# Designing a nanobody against a VapC family toxin

The target is a bacterial type II toxin-antitoxin system VapC family toxin: MKDRVLIDTDIVLLIQRGNVIATNYALDYIATFDRLSFTELTWYEIVRGYRISGVYQQLDTFESFCQNCDILSLDRKSLDCAANIYADLRKCGELIGEVDILIAGIAIANGMGVATGNVKHFARINGLHVENWAL

The starting nanobody binder, numbered sequentially like the target: QVQLVESGGGLVQAGGSLRLSCAASGFTFPPLVIWWYRQAPGKEREWVAAISVVFDLKWYADSVKGRFTISRDNAKNTVYLQMNSLKPEDTAVYYCNVETKTPRRELEDYWGQGTQVTVSA

Predicted complex (target, then binder):
């Protein structure tokens, strides 16, 4: 039985580049759930990167890709989940990056896991299902 | 009944061009990705180009980038591979492969029978 997941920024970029492993995971997921999901934070990270490099064709391609995805918002419920994650990780001395905490907050608020190539960071979060789509 | 029919192969001199077609029919669900693969004698099958319908993306292997162009005619459910600046190394049987979902919501793929491309020096 497959789990619903948000895909992390690194996985979205791998799909954009035609990475065989990440693409196969994504297609298998879409066969079950119809659409990929990621966050507005991932959108922001990718768009700012393309604007720095000035690759407007890739930006247009990315916007077209986004129309076929569910892009989840950073709302008050997600922020509450993220604040709990932050507090837990800080108390244990195991903090991860703030963007990763926010993405995890969105995932938990929506009853979803996270697909990433950076499993070690997300694995620190209790109760979060994590999948590696880069291997 | 699912059918994939490749056409457009043939014999061409180095530097020449060919356009391959893959006509698809009989699918219950629309294709997710359509791949072009090739297999040279004594070698493993390798992908060369793909069009992702579900992501609206096109991908090319490094060995063909800038020379091959993939395109799709949605109305005819046909995918094309325009092959320019052909080299003897491009000699192979070219196959189309379609990935789609099943009614059980699983990923499944289908292969055509292939079309021969021969590039003479």
């Amino acid at each position: 039985m497959k789990d619903r997941v948000l895909i992390d920024t690194d996985i979205v970029l791998l799909i954009q580049r035609g990475n065989v492993i990440a693409t196969n995971y994504a297609l298998d997921y879409i066969a079950t759930f119809d659409r990929l999901s990621f966050t507005e934070l991932t959108w922001y990270e990718i768009v700012r990167g393309y604007r720095i490099s000035g690759v407007y064709q890739q930006l247009d391609t990315f916007e077209s890709f986004c129309q076929n995805c569910d892009i989840l918002s950073l709302d008050r419920k997600s922020l509450d989940c993220a604040a709990n994650i932050y507090a837990d990780l800080r108390k244990c001395g195991e903090l991860i990056g703030e963007v990763d905490i926010l993405i995890a907050g969105i995932a938990i608020a929506n009853g979803m896991g996270v697909a990433t190539g950076n499993v070690k960071h997300f694995a620190r979060i209790n109760g979060l299902h994590v999948e590696n789509w880069a291997l | 009944q699912v059918q994939l029919v490749e056409s457009g192969g043939g014999l061409v001199q180095a530097g020449g061009s060919l356009r391959l077609s893959c006509a698809a029919s009989g699918f219950t669900f629309p294709p997710l990705v359509i791949w072009w693969y090739r297999q040279a004698p004594g070698k493993e099958r390798e992908w060369v180009a793909a069009i992702s319908v579900v992501f609206d993306l096109k991908w090319y292997a490094d060995s063909v980038k800038g020379r091959f162009t993939i395109s799709r005619d949605n109305a005819k459910n046909t995918v094309y591979l325009q092959m320019n600046s052909l080299k003897p190394e491009d000699t192979a049987v070219y196959y189309c492969n379609v990935e789609t979902k099943t009614p059980r919501r699983e990923l499944e793929d289908y292969w055509g029978q292939g079309t021969q491309v021969t590039v003479s020096a």

All structures and binding outcomes here are computed predictions, not laboratory measurements.

## The CDR3 contacts and the hydrophobic patch

Problem: With p.Arg105Met/p.Leu107Tyr, is the binder predicted to hold the target any differently?

Solution: Yes, its predicted hold is far weaker. In CDR3, binder Arg105 hydrogen-bonds to target Thr32 and pairs with Asp34, while binder Leu107 rests on target Leu27, Asp28 and Ala31. The variant has no reliable pose. Methionine cannot form the salt bridge and tyrosine may be too bulky, so either could be responsible.

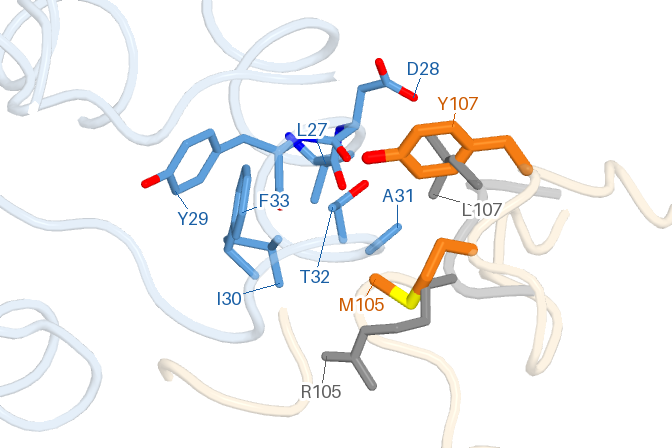
Binder p.Arg105Met/p.Leu107Tyr, overlaid on the earlier pose near target Leu27 and Thr32, with old side chains gray, new ones orange and target residues blue. Only one of the repeated predictions is pictured each time, with dashes for its possible hydrogen bonds; only those that persist from model to model count as bonds in the text.

Problem: Judge p.Val33Asp/p.Phe55Gln: does predicted binding drop?

Solution: Yes, it drops sharply. Binder Val33, in CDR1, touches target Leu27. Binder Phe55, in CDR2, covers a hydrophobic patch of target Ile15, Leu27, Ile30, Leu36 and Phe65. Polar side chains probably suit this surface poorly, and no dependable complex emerges.

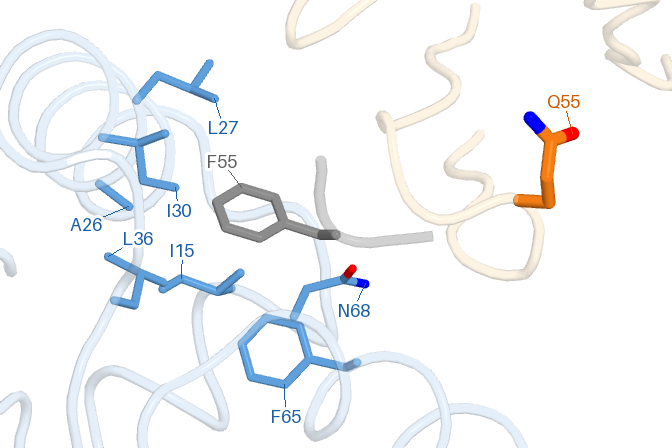
Binder p.Phe55Gln, overlaid on the earlier pose beside target Leu27, Ile30 and Phe65.

Problem: Could p.Phe55Leu/p.Lys58Ile weaken the interaction?

Solution: Unlikely; it is predicted to strengthen it, making this the best design so far. Binder Leu55 keeps target Leu27, Ile30 and Phe65 but gives up Ile15 and Leu36. Neither residue at binder position 58 makes steady contact. Binder Trp35 gains target Val20 and Thr23, while hydrogen bonds to target Ser64 and Asn68 disappear. The smaller leucine may let the binder settle differently, though neither replacement is tested alone.

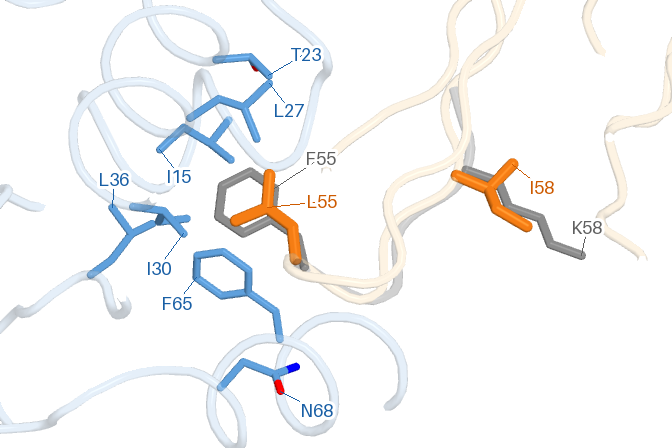
Binder p.Phe55Leu/p.Lys58Ile, with target Leu27, Ile30 and Phe65.

Problem: True or false: p.Leu55Ile/p.Leu107Phe binds about as well as the best design so far?

Solution: False; predicted binding is much worse. Binder Leu55 and Leu107 both lean on target Leu27, and the variant cannot be placed with confidence. Both replacements are hydrophobic, so shape is the likelier difficulty: isoleucine branches nearer the backbone, and phenylalanine is larger.

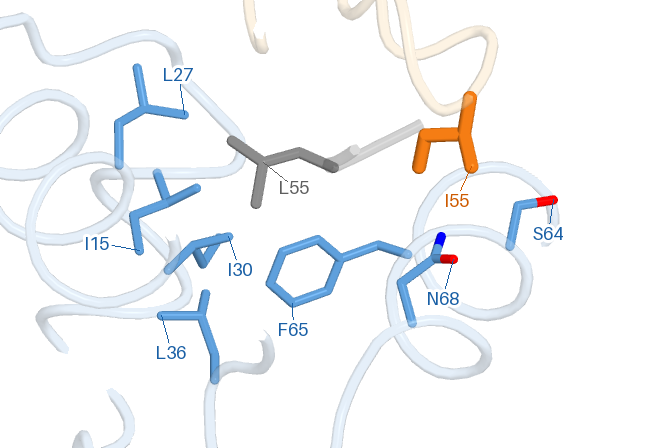
Binder p.Leu55Ile, overlaid on the earlier pose near target Leu27, Ile30 and Phe65.

## CDR2 and the neighboring contacts

Problem: Does p.Val33Ile/p.Asp56Ser reduce predicted affinity?

Solution: No, predicted affinity stays about level, and neither replacement is kept. Binder Ile33 touches target Leu27 as valine does. Binder Ser56 retains aspartate's contact with target Ser64 and adds a hydrogen bond to Asn68, as does the backbone of binder Val54. These extra bonds bring no clear benefit.

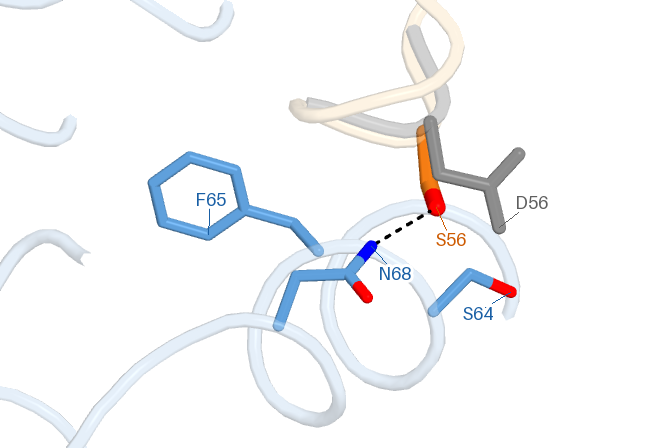
Binder p.Asp56Ser, with target Ser64, Phe65 and Asn68.

Problem: What is your verdict on p.Val33Met/p.Trp59Asp: a help, a hindrance or neither?

Solution: A major hindrance to predicted binding. Binder Trp59 hydrogen-bonds to the backbone of target Ile15 and lies against Arg17, Gly18 and Thr23. Aspartate has neither its broad ring nor its hydrogen-bond donor, and methionine at binder position 33 may crowd target Leu27. The variant's placement is uncertain.

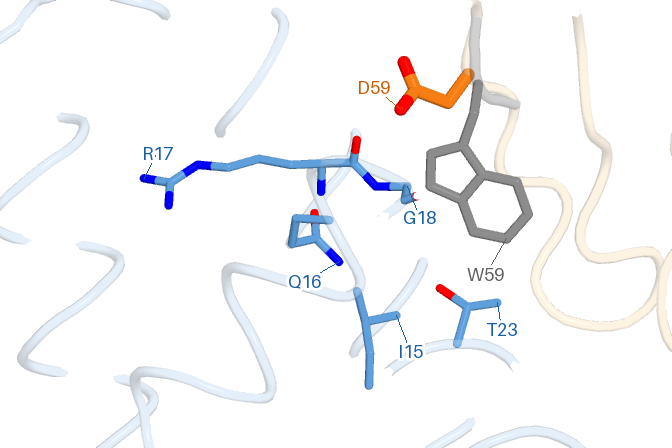
Binder p.Trp59Asp, overlaid on the earlier pose beside target Ile15, Gly18 and Thr23.

Problem: If we swap in p.Asp56His/p.Leu57Glu, does the binder's grip change?

Solution: Yes, the modelled grip loosens greatly. Binder Asp56 sits against target Ser64, and binder Leu57 against target Ile15, Gln16 and Phe65. No convincing pose remains. Glutamate would bring charge to a largely nonpolar spot, though the bulkier histidine may also contribute.

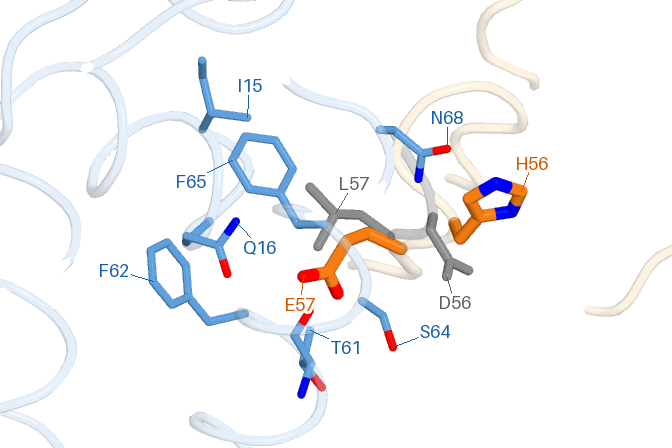
Binder p.Asp56His/p.Leu57Glu, overlaid on the earlier pose near target Ile15, Ser64 and Phe65.

Problem: Judge p.Val54Ile/p.Arg105Tyr: does binding drop?

Solution: Yes, predicted binding drops. Binder position 54 only grazes the target with either residue. Binder Tyr105 preserves the hydrogen bond from its own backbone to target Thr32, but loses arginine's other Thr32 contacts and the salt bridge to target Asp34. Those losses plausibly explain the decline.

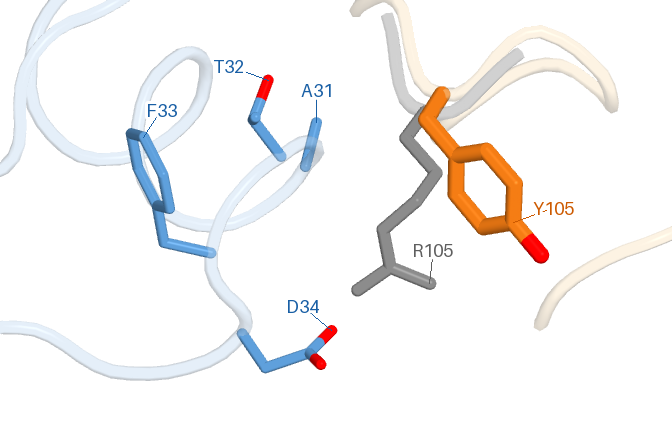
Binder p.Arg105Tyr, with target Thr32 and Asp34.

Problem: Could p.Val33Leu/p.Leu57Met weaken the interaction?

Solution: Yes, it is expected to weaken it greatly. Binder Leu33 still meets target Leu27, but binder Met57 keeps only target Gln16, losing Ile15 and Phe65. Binder Trp35 also loses target Thr23, and framework Trp47 loses target Val20. Even conservative replacements seem able to unsettle this packing.

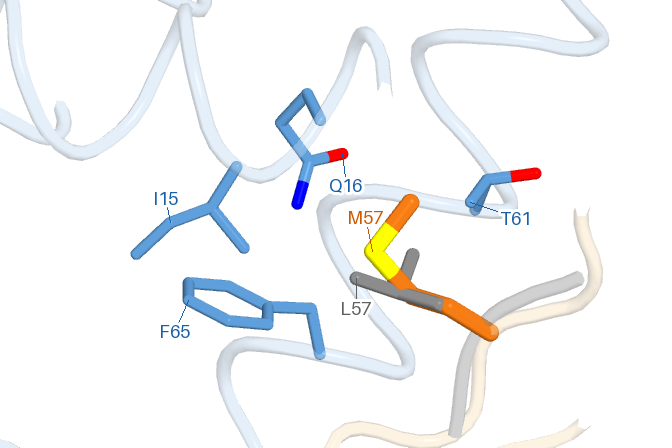
Binder p.Leu57Met, with target Ile15, Gln16 and Phe65.

## Along the target's Leu27 helix

Problem: True or false: p.Leu32Tyr/p.Glu106Thr and the best design so far bind about equally?

Solution: False; the variant is predicted to bind better, and both replacements carry forward. Binder Leu32 only brushes the helix, whereas Tyr32 packs against target Leu27, Ile30 and Ala31. Binder position 106 stays peripheral, but the backbone of binder Leu107 gains a hydrogen bond to target Asp28. These gains may outweigh two losses: binder Leu55's contact with target Ile30, and binder Lys101's salt bridge to target Asp34.

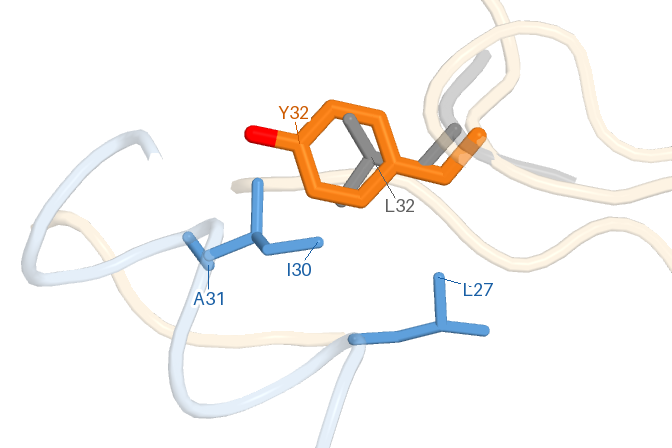
Binder p.Leu32Tyr, with target Leu27, Ile30 and Ala31.

Problem: Does p.Arg105Ser/p.Thr106His reduce affinity?

Solution: Yes, computed affinity falls steeply. Binder Arg105 bonds to the backbone of target Ala31 and Thr32 and pairs with Asp34, while binder Thr106 hardly reaches the target. The variant has no trustworthy pose, plausibly because serine is too short and uncharged to stand in for arginine.

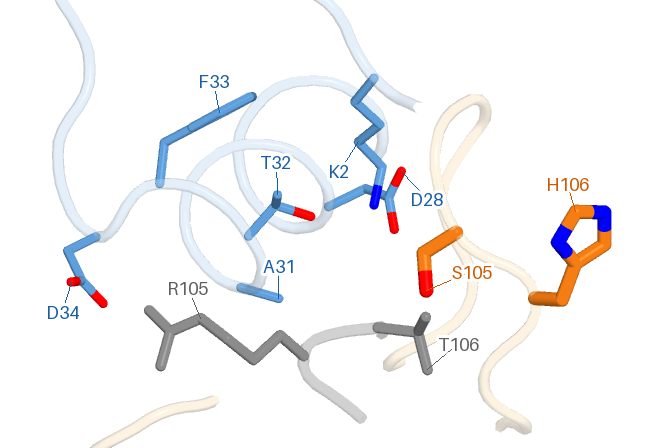
Binder p.Arg105Ser/p.Thr106His, overlaid on the earlier pose near target Ala31, Thr32 and Asp34.

Problem: Is p.Trp59Ser/p.Leu107Tyr a help, a hindrance or neither?

Solution: A severe hindrance, by prediction. Binder Trp59 now bonds to the backbone of both target Ile15 and Gln16, and binder Leu107 lies on target Leu27 and Asp28. Serine removes the ring from one site as tyrosine adds bulk to the other, and the pose becomes unreliable.

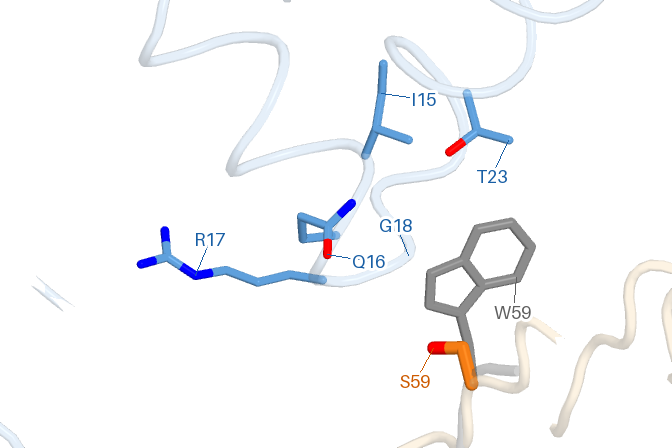
Binder p.Trp59Ser, overlaid on the earlier pose beside target Ile15, Gln16 and Gly18.

Problem: With p.Leu55Val/p.Leu107Ser, does the binder hold on any differently?

Solution: Yes, it loses much of its predicted hold. Both binder leucines touch target Leu27, and Leu55 also reaches target Phe65. The shorter replacements probably leave gaps, though without a credible pose this remains an inference.

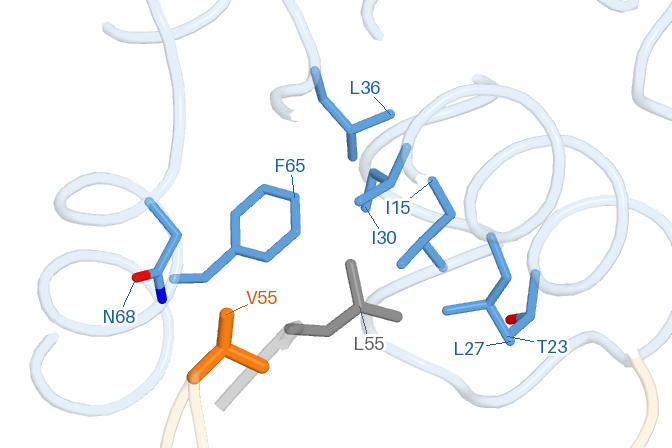
Binder p.Leu55Val, overlaid on the earlier pose near target Leu27 and Phe65.

## The CDR3 loop and the packing around it

Problem: Judge p.Thr102Ser/p.Asp109Ser: does binding drop?

Solution: No, predicted binding climbs substantially, and this becomes the best design so far. Neither binder position touches the target steadily, before or after, so contacts do not explain the gain. An effect on the shape of CDR3 is possible.

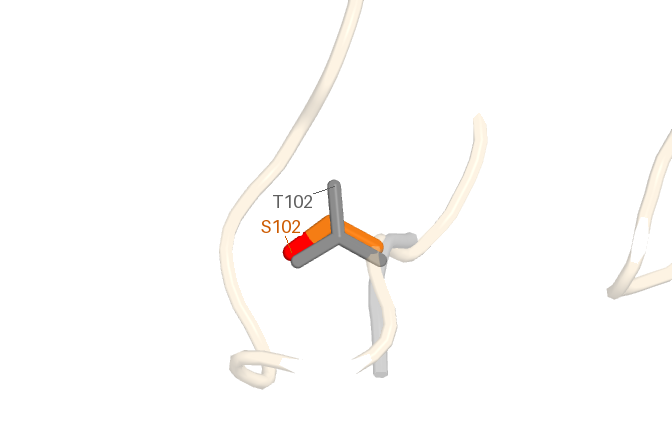
Binder p.Thr102Ser, with no target residue close enough to draw.

Problem: Could p.Val54Ile/p.Leu55Phe weaken the interaction?

Solution: Yes, it is predicted to weaken it. Binder Ile54 gains target Ile30, and binder Phe55 adds target Ile15, Ile30 and Leu36 to leucine's contacts. Binder Trp59 and Glu99 gain packing too, but binder Leu57 loses target Phe65. The extra bulk may displace Leu57; more contact need not mean a better fit.

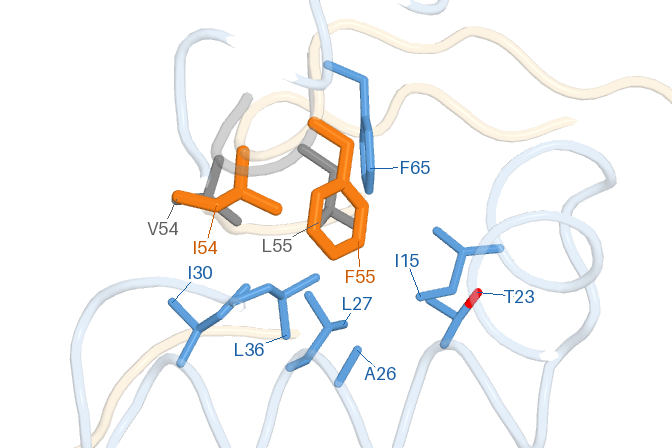
Binder p.Val54Ile/p.Leu55Phe, with target Ile15, Ile30, Leu36 and Phe65.

Problem: True or false: p.Trp35Val/p.Leu55Tyr binds about as well as the best design so far?

Solution: False; it is predicted to bind far worse. Valine is probably too small to cover target Val20 and Thr23 as binder Trp35 does. Tyrosine at binder position 55 brings bulk and a hydroxyl toward target Leu27 and Phe65. No well-defined complex results.

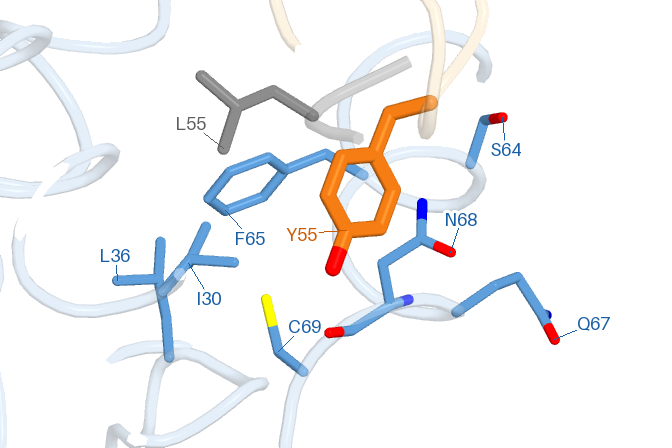
Binder p.Leu55Tyr, overlaid on the earlier pose near target Ile30, Phe65 and Asn68.

Problem: Does p.Tyr32Phe/p.Leu55Asn reduce affinity?

Solution: Yes, modelled affinity decreases sharply, and the pose is doubtful. Binder Phe32 retains the ring that covers target Leu27, Ile30 and Ala31, lacking only the hydroxyl. The likelier cause is binder Asn55, which puts a polar amide where leucine meets target Leu27 and Phe65.

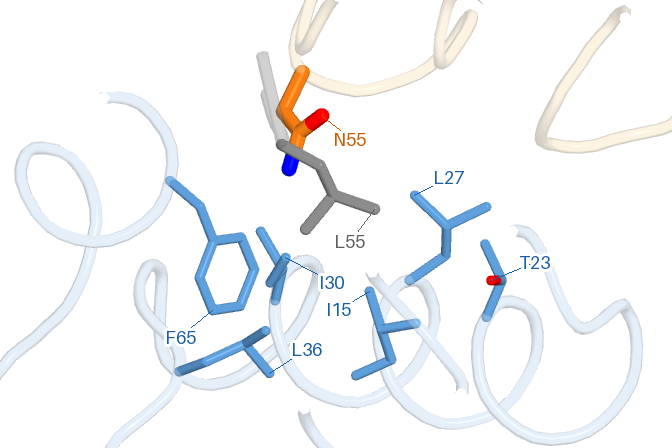
Binder p.Leu55Asn, with target Leu27, Ile30 and Phe65.

## The whole interface

The best design overall carries p.Leu32Tyr/p.Phe55Leu/p.Lys58Ile/p.Thr102Ser/p.Glu106Thr/p.Asp109Ser. It is predicted to bind far better than the starting nanobody, with a confidently modelled interface.

Its sequence is: QVQLVESGGGLVQAGGSLRLSCAASGFTFPPYVIWWYRQAPGKEREWVAAISVVLDLIWYADSVKGRFTISRDNAKNTVYLQMNSLKPEDTAVYYCNVETKSPRRTLESYWGQGTQVTVSA

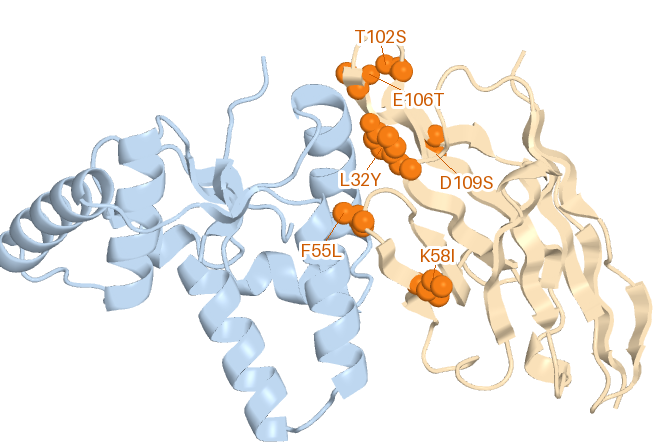
The final complex, with the target pale blue, the binder pale orange and side chains that differ from the start as orange spheres.

The predictions favor close hydrophobic packing around target Leu27, supplied by binder Tyr32, Val33 (or isoleucine), Leu55 and Leu107. They favor leucine at binder position 57 against target Ile15 and Phe65, and tryptophans at binder positions 35, 47 and 59 along the target surface from Ile15 to Thr23.

At the polar edges, they favor a long, positive arginine at binder position 105 for target Thr32 and Asp34, and a small aspartate or serine at binder position 56 beside target Ser64. Serines at binder positions 102 and 109 are favored together, despite making no steady contact.

Every trial pairs its replacements, so individual effects remain uncertain. The predictions nonetheless argue against putting polar or charged groups on the hydrophobic patch, shrinking Trp35 or Trp59, removing Arg105, or reshaping the binder's leucines at 55, 57 and 107.